# Shaping a minibinder against a DUF3368 domain-containing protein

How can a small protein cover an oily patch that has charged groups all around it? That is the problem posed by this site on a DUF3368 domain-containing protein from Euryarchaeota. Its helices display leucines and isoleucines, which favor burial, beside glutamates, lysines and an arginine, which need water or a polar partner.

Target sequence: MVSDSGPLIALSKIGKLYVLRDLFGEVLIPRAVWVEVVEKGRGKPGSDEVRNAGWIRVVDVKDRLGVEILEREIERGEAEAIVLAKELGASLLLLDEKIPRIIAKSLGIKVTGSLAVLFIAKKKGLIDEDLDSLLKELRRKGVYFSDKVVEALKEMYSKT

Starting binder, a helical design of 75 residues: SNNSVFRALEKIISLMRSGERKLVIKALKVLVELIRVMAKDEISEKDQRRIRSLRKYLASQGMPVSEDDVRKLIN

Predicted complex (target, then binder):
């Protein structure tokens, strides 16, 4: 699977980056995501976690023109993640932002987000903590998501 | 894919490969703006006029995009 910066940072803020390894094994990120999270994000959530995650691998994007085009409308990390997912035929792309998700979906890329990962991980017994408590912690640490998204995910995963 | 947003993106990519850089930049900007306006929680009458104008431009470039196809992607 391929990931953007936002989900890595969000999961790191609540100490749950490891669930990506447990769910997906190896996670691929483009260079721009590494630079944003690890280098520019030094001293912030996600920097040490991603730097030290041996199961996260950096893969350089080959289609620099595709990145240049998309980067005019979305963040570079998002643009590189979409292009990389397309190049690799990735089964899943981890994106949280609305416009990049819609662009990826229109290109035939399957998309998931940080909250969906938490719900799946909880259902699979990978998380001990109460899910509502983790969602409150995310909001307290500045991660935005609507109550509609939470209710949709609860409805989707309410049955085992 | 039958999704008109996908077809519009494929045409934009094709135009980029043929060197139509100026058209590509504008068409992508218009397509993303269409998506952005339609993704708002509340759509005003001004927004509805904006949507029609953006769709008219895309259609004039051979990139017709239906509102239903955009809505399918928003959810």
């Amino acid at each position: 699977m391929v990931s953007d910066s936002g989900p890595l940072i969000a999961l790191s803020k609540i100490g749950k980056l490891y669930v990506l390894r447990d769910l997906f094994g190896e996670v691929l990120i483009p260079r721009a995501v590494w630079v944003e999270v690890v280098e520019k994000g030094r001293g912030k959530p996600g920097s040490d976690e991603v730097r030290n995650a041996g199961w996260i691998r950096v893969v350089d994007v080959k289609d620099r023109l595709g990145v240049e085009i998309l980067e005019r409308e979305i963040e570079r990390g998002e643009a590189e993640a979409i292009v990389l997912a397309k190049e690799l035929g990735a089964s899943l792309l981890l994106l949280d932002e609305k416009i990049p998700r819609i662009i990826a979906k229109s290109l035939g890329i399957k998309v998931t987000g940080s909250l969906a990962v938490l719900f799946i991980a909880k259902k699979k017994g990978l998380i001990d903590e109460d899910l509502d408590s983790l969602l409150k912690e995310l909001r307290r640490k500045g991660v935005y998501f609507s109550d509609k998204v939470v209710e949709a995910l609860k409805e989707m995963y309410s049955k085992t | 894919s039958n999704n008109s947003v996908f077809r519009a993106l494929e045409k934009i990519i094709s135009l980029m490969r043929s060197g139509e850089r100026k058209l590509v930049i504008k068409a992508l900007k218009v397509l993303v703006e269409l998506i952005r306006v339609m993704a708002k929680d509340e759509i005003s009458e001004k927004d509805q006029r904006r949507i029609r104008s953006l769709r008219k431009y895309l259609a004039s470039q051979g990139m017709p995009v239906s509102e239903d196809d955009v809505r399918k992607l928003i959810n």

The structures and binding outcomes here are all predictions, with no experimental measurements behind them. Each trial makes one change to the binder and is compared with the running best, which at first is the starting design.

## Trial 1: L28N

Q: How is the L28N variant predicted to bind the target compared with the running best?

A: It is predicted to bind more tightly. In binder helix 2, Leu28 rests against target Ile69, Leu70 and Glu73. Asn28 keeps only the Ile69 contact but adds a hydrogen bond to that residue's backbone. Elsewhere, binder Ile12 meets target Ile69, binder Met16 meets target Glu68, and binder Arg36 hydrogen-bonds to the backbone of target Glu73. The gain may come from this wider adjustment as much as from the amide itself. L28N is carried forward.

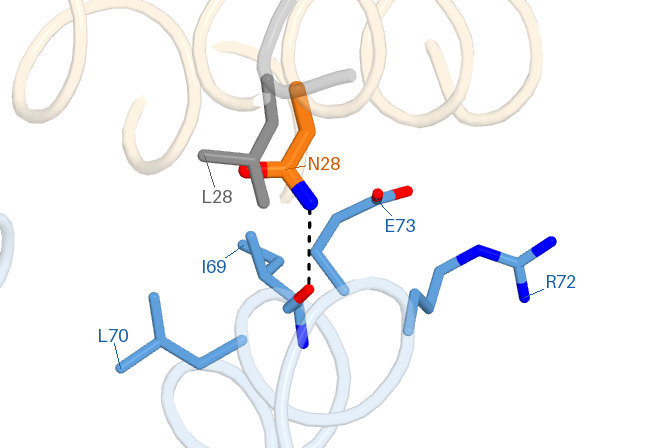
L28N, with the old side chain in gray, the new one in orange, and target Ile69, Leu70, Arg72 and Glu73 in blue. Here and below, any dashes link polar atoms that lie close in one sampled model; the text follows the consensus of the predictions, so the two can differ.

## Trial 2: N28H

Q: In what direction, if any, would N28H move predicted binding?

A: Downward. His28 preserves the backbone hydrogen bond to target Ile69 and spreads onto target Leu70 and Glu73. Binder Asn75 gains a backbone hydrogen bond with target Lys105, but binder Asp41 loses its salt bridge to target Lys98. The bulkier ring may shift how the binder sits. Asn28 stays.

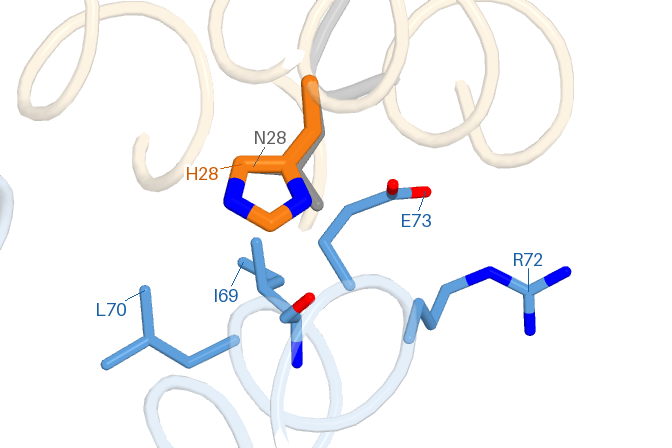
N28H beside target Ile69, Leu70, Arg72 and Glu73.

## Trial 3: A39S

Q: What happens to modelled binding if we go with A39S?

A: It gets weaker in the model. Ala39, in binder helix 2, lies against target Lys98 and makes a backbone hydrogen bond to it. Serine keeps the bond but loses the packing, perhaps because a hydroxyl suits lysine's hydrocarbon stem poorly. Binder Arg36 also loses its bond to the target Glu73 backbone, and binder Asp41 its salt bridge to Lys98. Ala39 stays.

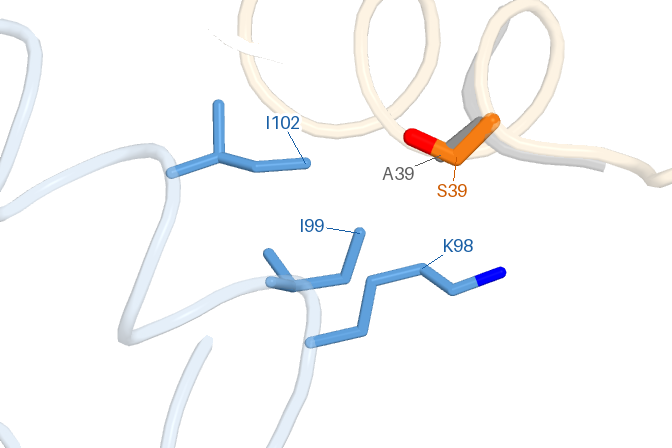
A39S with target Lys98, Ile99 and Ile102.

## Trial 4: V32F

Q: How is the V32F variant expected to bind compared with the running best?

A: Tighter binding is expected. In binder helix 2, Val32 reaches only target Glu73, whereas Phe32 also reaches target Leu70, Ile99 and Ile103. The large nonpolar ring probably fills hydrophobic space that valine is too short to occupy. Meanwhile, binder Leu9 moves from target Leu107 to Ile103, and binder Lys29 leaves target Glu73. V32F joins L28N in the running best.

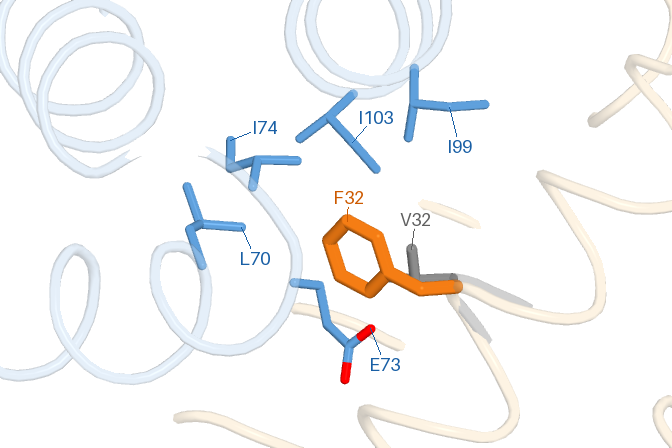
V32F among target Leu70, Glu73, Ile74, Ile99 and Ile103.

## Trial 5: N75Q

Q: In what direction, if any, would N75Q move binding?

A: In neither; predicted binding stays about where it is. At the binder's C-terminus, Asn75 only grazes target Lys105, while Gln75 makes a backbone hydrogen bond with it. Binder Asn3 also gains packing against target Ser106 and a hydrogen bond to its backbone. Such bonds near chain ends may add little because water competes for them. Asn75 is retained.

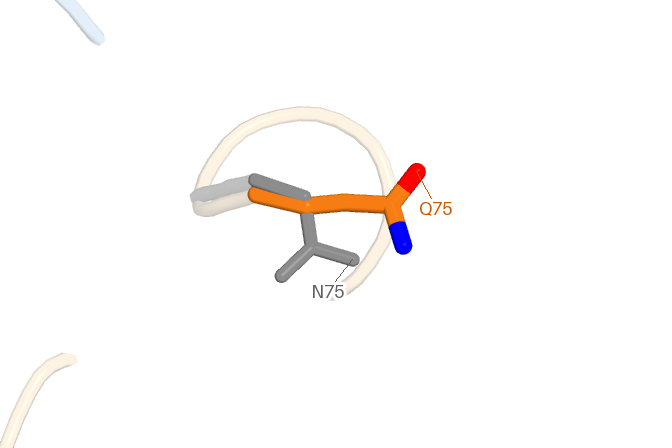
N75Q, with no target residue near enough to be drawn.

## Trial 6: V5Y

Q: What happens to binding if we choose V5Y?

A: Predicted binding gets much weaker. Val5, in binder helix 1, sits against target Ser106, while Tyr5 lies on target Ile103 instead. Binder Phe6 picks up Ser106, and binder Leu9 loses Ile103. A plausible reading is that the large phenol ring crowds out a better-fitting leucine. Val5 stays.

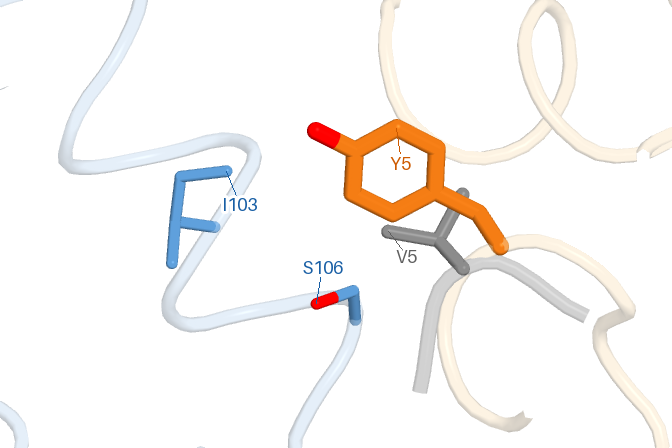
V5Y next to target Ile103 and Ser106.

## Trial 7: F32M

Q: How does the F32M variant compare with the running best in computed binding?

A: It is computed to bind more weakly. Met32 keeps phenylalanine's contacts with target Glu73 and Ile103 but gives up Leu70 and Ile99, and binder Leu9 slips off Ile103. Methionine is nonpolar too, but its slim, flexible chain seems unable to replace a broad ring. Phe32 stays.

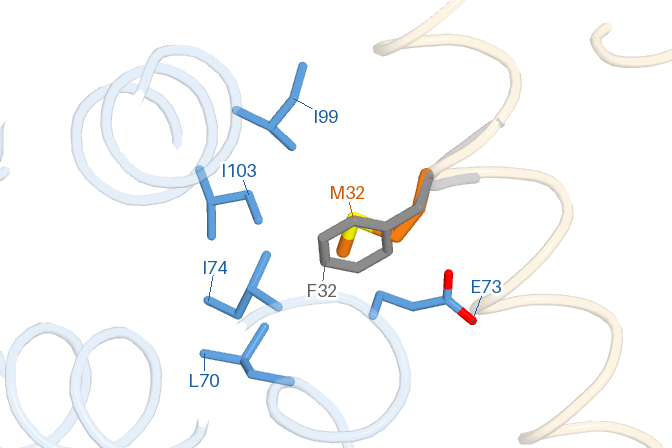
F32M with target Leu70, Glu73, Ile74, Ile99 and Ile103.

## Trial 8: N28H

Q: With Phe32 now in the binder, in what direction, if any, would N28H move binding?

A: Sharply downward, according to the prediction. Like Asn28, His28 hydrogen-bonds to the backbone of target Ile69, and it adds packing against target Ile69, Arg72 and Glu73. Binder Phe6 gains target Ser106, while binder Leu9 loses target Ile103. The penalty is larger than in trial 2, possibly because Phe32, one helical turn away, leaves less room for another ring. Asn28 stays.

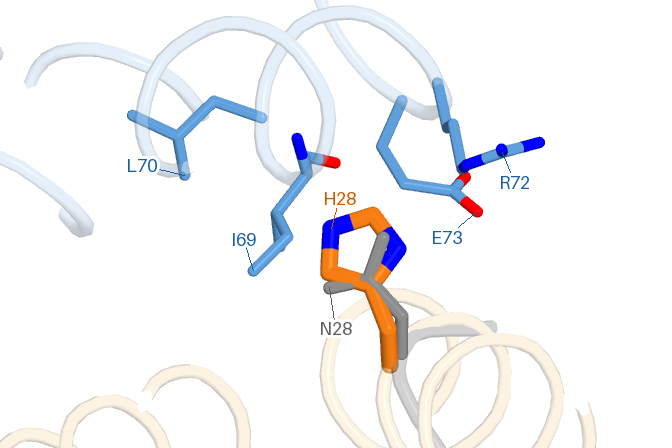
N28H near target Ile69, Leu70, Arg72 and Glu73.

## Trial 9: R36K

Q: What happens to binding if we go with R36K?

A: Very little; the prediction is roughly unchanged. Arg36, in binder helix 2, forms a salt bridge with target Glu73 and leans on target Ile99. Lys36 keeps the Ile99 contact and the positive charge but drops the bridge, which suggests that this particular pairing is dispensable. The running best keeps Arg36.

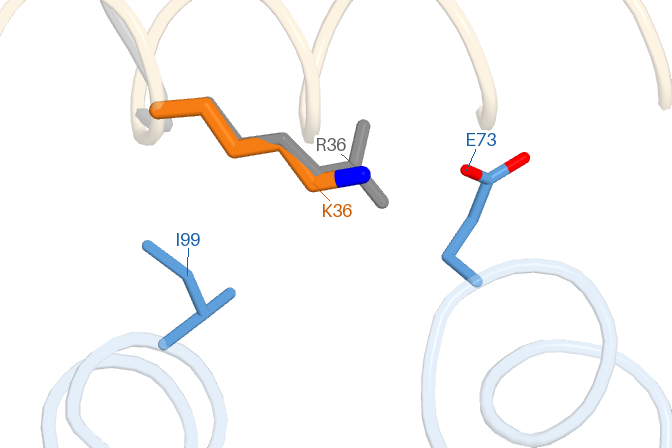
R36K alongside target Glu73 and Ile99.

## Trial 10: N28L

Q: How is the N28L variant predicted to bind compared with the running best?

A: It is predicted to bind about as well. Restoring leucine trades the hydrogen bond to the target Ile69 backbone for packing against target Ile69, Arg72 and Glu73. Binder Ile12 loses Ile69, and binder Phe32 loses target Leu70. Asparagine's advantage in trial 1 therefore seems to depend on its surroundings, fading once Phe32 is present. Asn28 is retained.

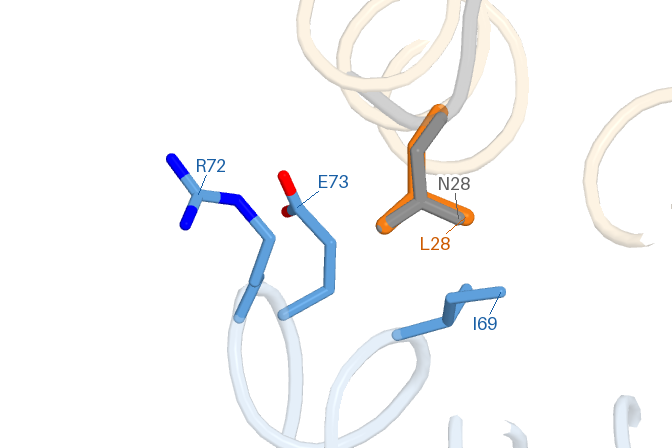
N28L beside target Ile69, Arg72 and Glu73.

## Trial 11: L9Q

Q: In what direction, if any, would L9Q move modelled binding?

A: Downward. Leu9, in binder helix 1, nestles against target Ile103. Gln9 instead hydrogen-bonds to target Ser106, and binder Phe32 gains a contact with target Ile74. These additions apparently do not repay the loss of leucine's nonpolar packing. Leu9 stays.

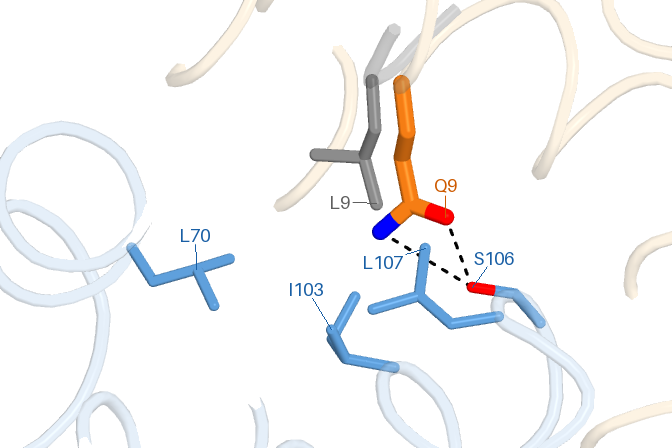
L9Q with target Leu70, Ile103, Ser106 and Leu107.

## Trial 12: L9K

Q: What happens to binding if we choose L9K?

A: Computed binding gets much weaker. Leucine's contact with target Ile103 disappears, and Lys9 merely brushes target Ile69, Leu70, Ser106 and Leu107, although binder Phe6 gains Ser106. A charge in such oily surroundings probably costs more than glutamine's neutral amide, especially with no partner to replace the water it sheds. Leu9 stays.

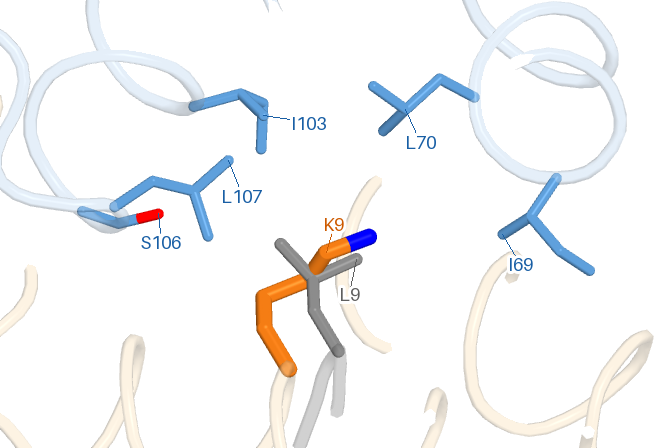
L9K among target Ile69, Leu70, Ile103, Ser106 and Leu107.

## Trial 13: F32H

Q: How is the F32H variant expected to bind compared with the running best?

A: Weaker binding is expected. His32 holds on to target Glu73 but loses target Leu70, Ile99 and Ile103, and binder Leu9 again parts from Ile103. Aromatic character alone appears insufficient, since histidine's ring is smaller and much more polar than phenylalanine's. Phe32 stays.

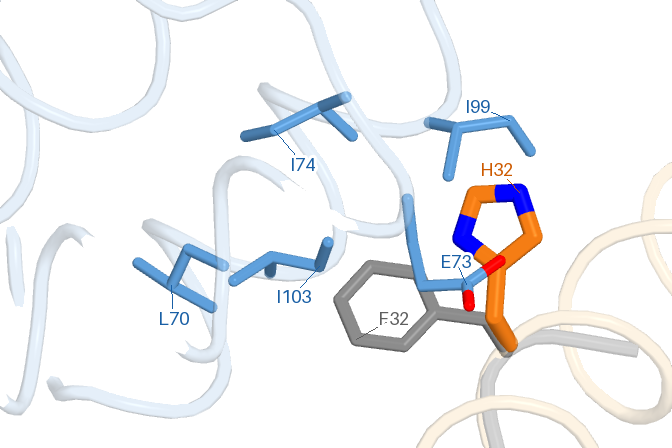
F32H near target Leu70, Glu73, Ile74, Ile99 and Ile103.

## Trial 14: L73E

Q: In what direction, if any, would L73E move binding?

A: In no clear direction; the prediction stays put. Binder Leu73, in helix 4, touches target Ile102, Lys105 and Ser106, while a glutamate there touches only Lys105. Binder Asn3 gains target Ser106, and binder Ile35 gains target Ile99. These contacts, or having a negative charge near lysine, may offset the lost packing. The binder keeps Leu73.

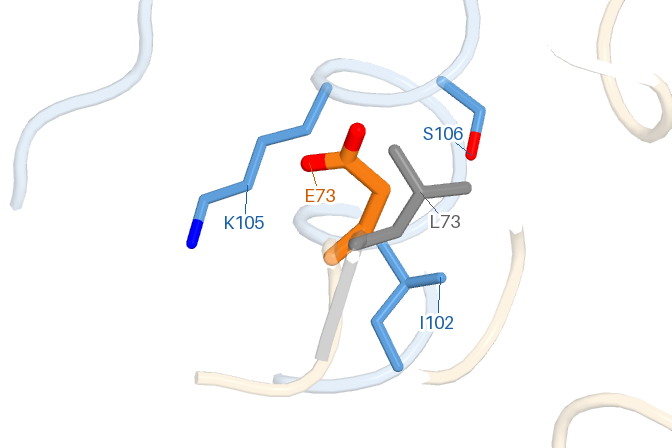
L73E next to target Ile102, Lys105 and Ser106.

## Trial 15: F32N

Q: What happens to binding if we go with F32N?

A: Predicted binding gets far weaker. Asn32 reaches only target Glu73, giving up target Leu70, Ile99 and Ile103, and binder Leu9 loses Ile103 as well. Histidine loses the same contacts, so they do not explain the steeper fall. Asparagine, smaller still and strongly polar, may simply cover less of the hydrophobic surface. Phe32 stays.

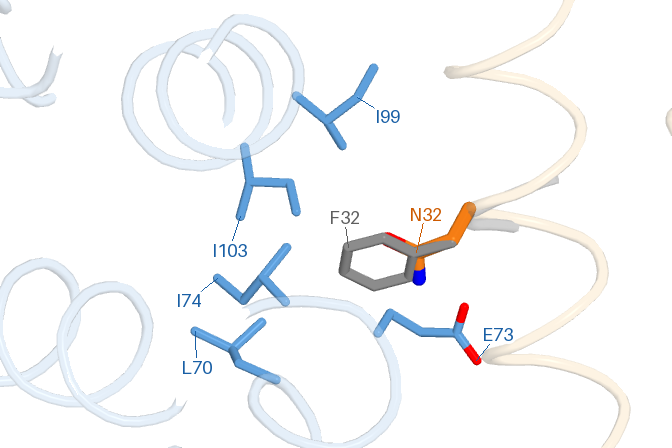
F32N with target Leu70, Glu73, Ile74, Ile99 and Ile103.

## Trial 16: V24A

Q: How is the V24A variant predicted to bind compared with the running best?

A: It is predicted to bind more tightly. In binder helix 2, Val24 and Ala24 alike only skim target Ile69. Far along the chain, binder Asn3 gains a hydrogen bond to the backbone of target Ser106, but that bond also appears in trial 5 without benefit. The contacts thus leave this result unexplained. V24A is carried forward.

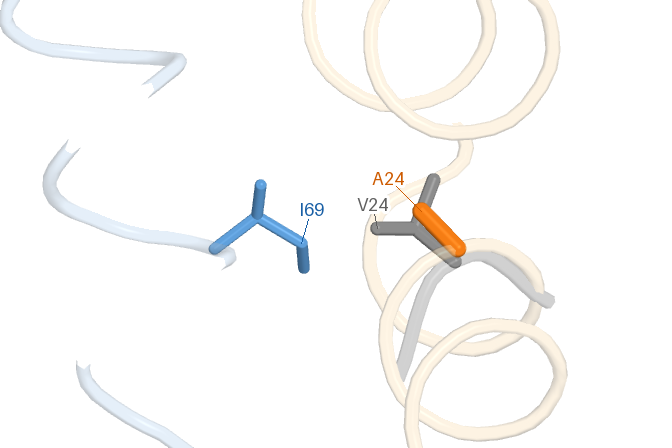
V24A beside target Ile69.

## The design with V24A+L28N+V32F

The overall best carries V24A+L28N+V32F. It is predicted to bind far better than the starting design, and its interface is modelled with confidence.

Final sequence: SNNSVFRALEKIISLMRSGERKLAIKANKVLFELIRVMAKDEISEKDQRRIRSLRKYLASQGMPVSEDDVRKLIN

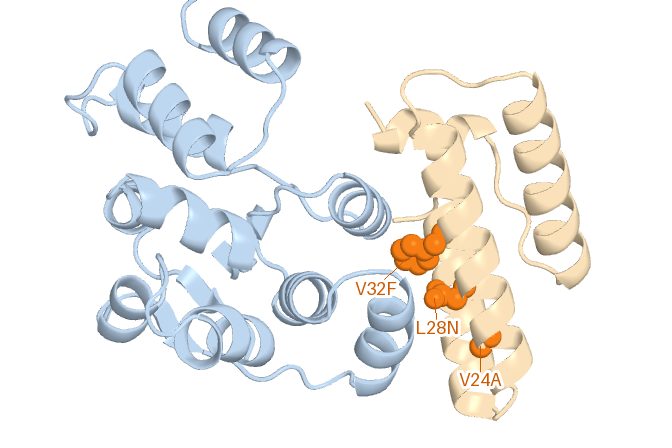
The whole final complex, with the target in pale blue, the binder in pale orange and the side chains changed by V24A+L28N+V32F as orange spheres.

## What this target wants from a binder

The predictions favor a nonpolar center built on binder positions 32 and 9. Position 32 does best with a broad hydrophobic ring, phenylalanine, spanning target Leu70, Glu73, Ile99 and Ile103. Position 9 does best with leucine against target Ile103.

Around that center, the predictions favor modest side chains on the binder: valine over tyrosine at 5, alanine over valine at 24, and alanine over serine at 39. Position 28 suits asparagine, which bonds to the target Ile69 backbone, though leucine does about as well once Phe32 is present.

In the final model, binder Arg21, Arg36 and Asp41 pair with target Glu68, Glu73 and Lys98, respectively. Of these, only Arg36 is varied, and lysine serves about equally. The binder also tolerates glutamate at 73 and glutamine at 75.

The choices to avoid, by these predictions, are polar or charged residues at binder position 9, smaller or more polar ones at 32, and bulky rings at 5 or 28.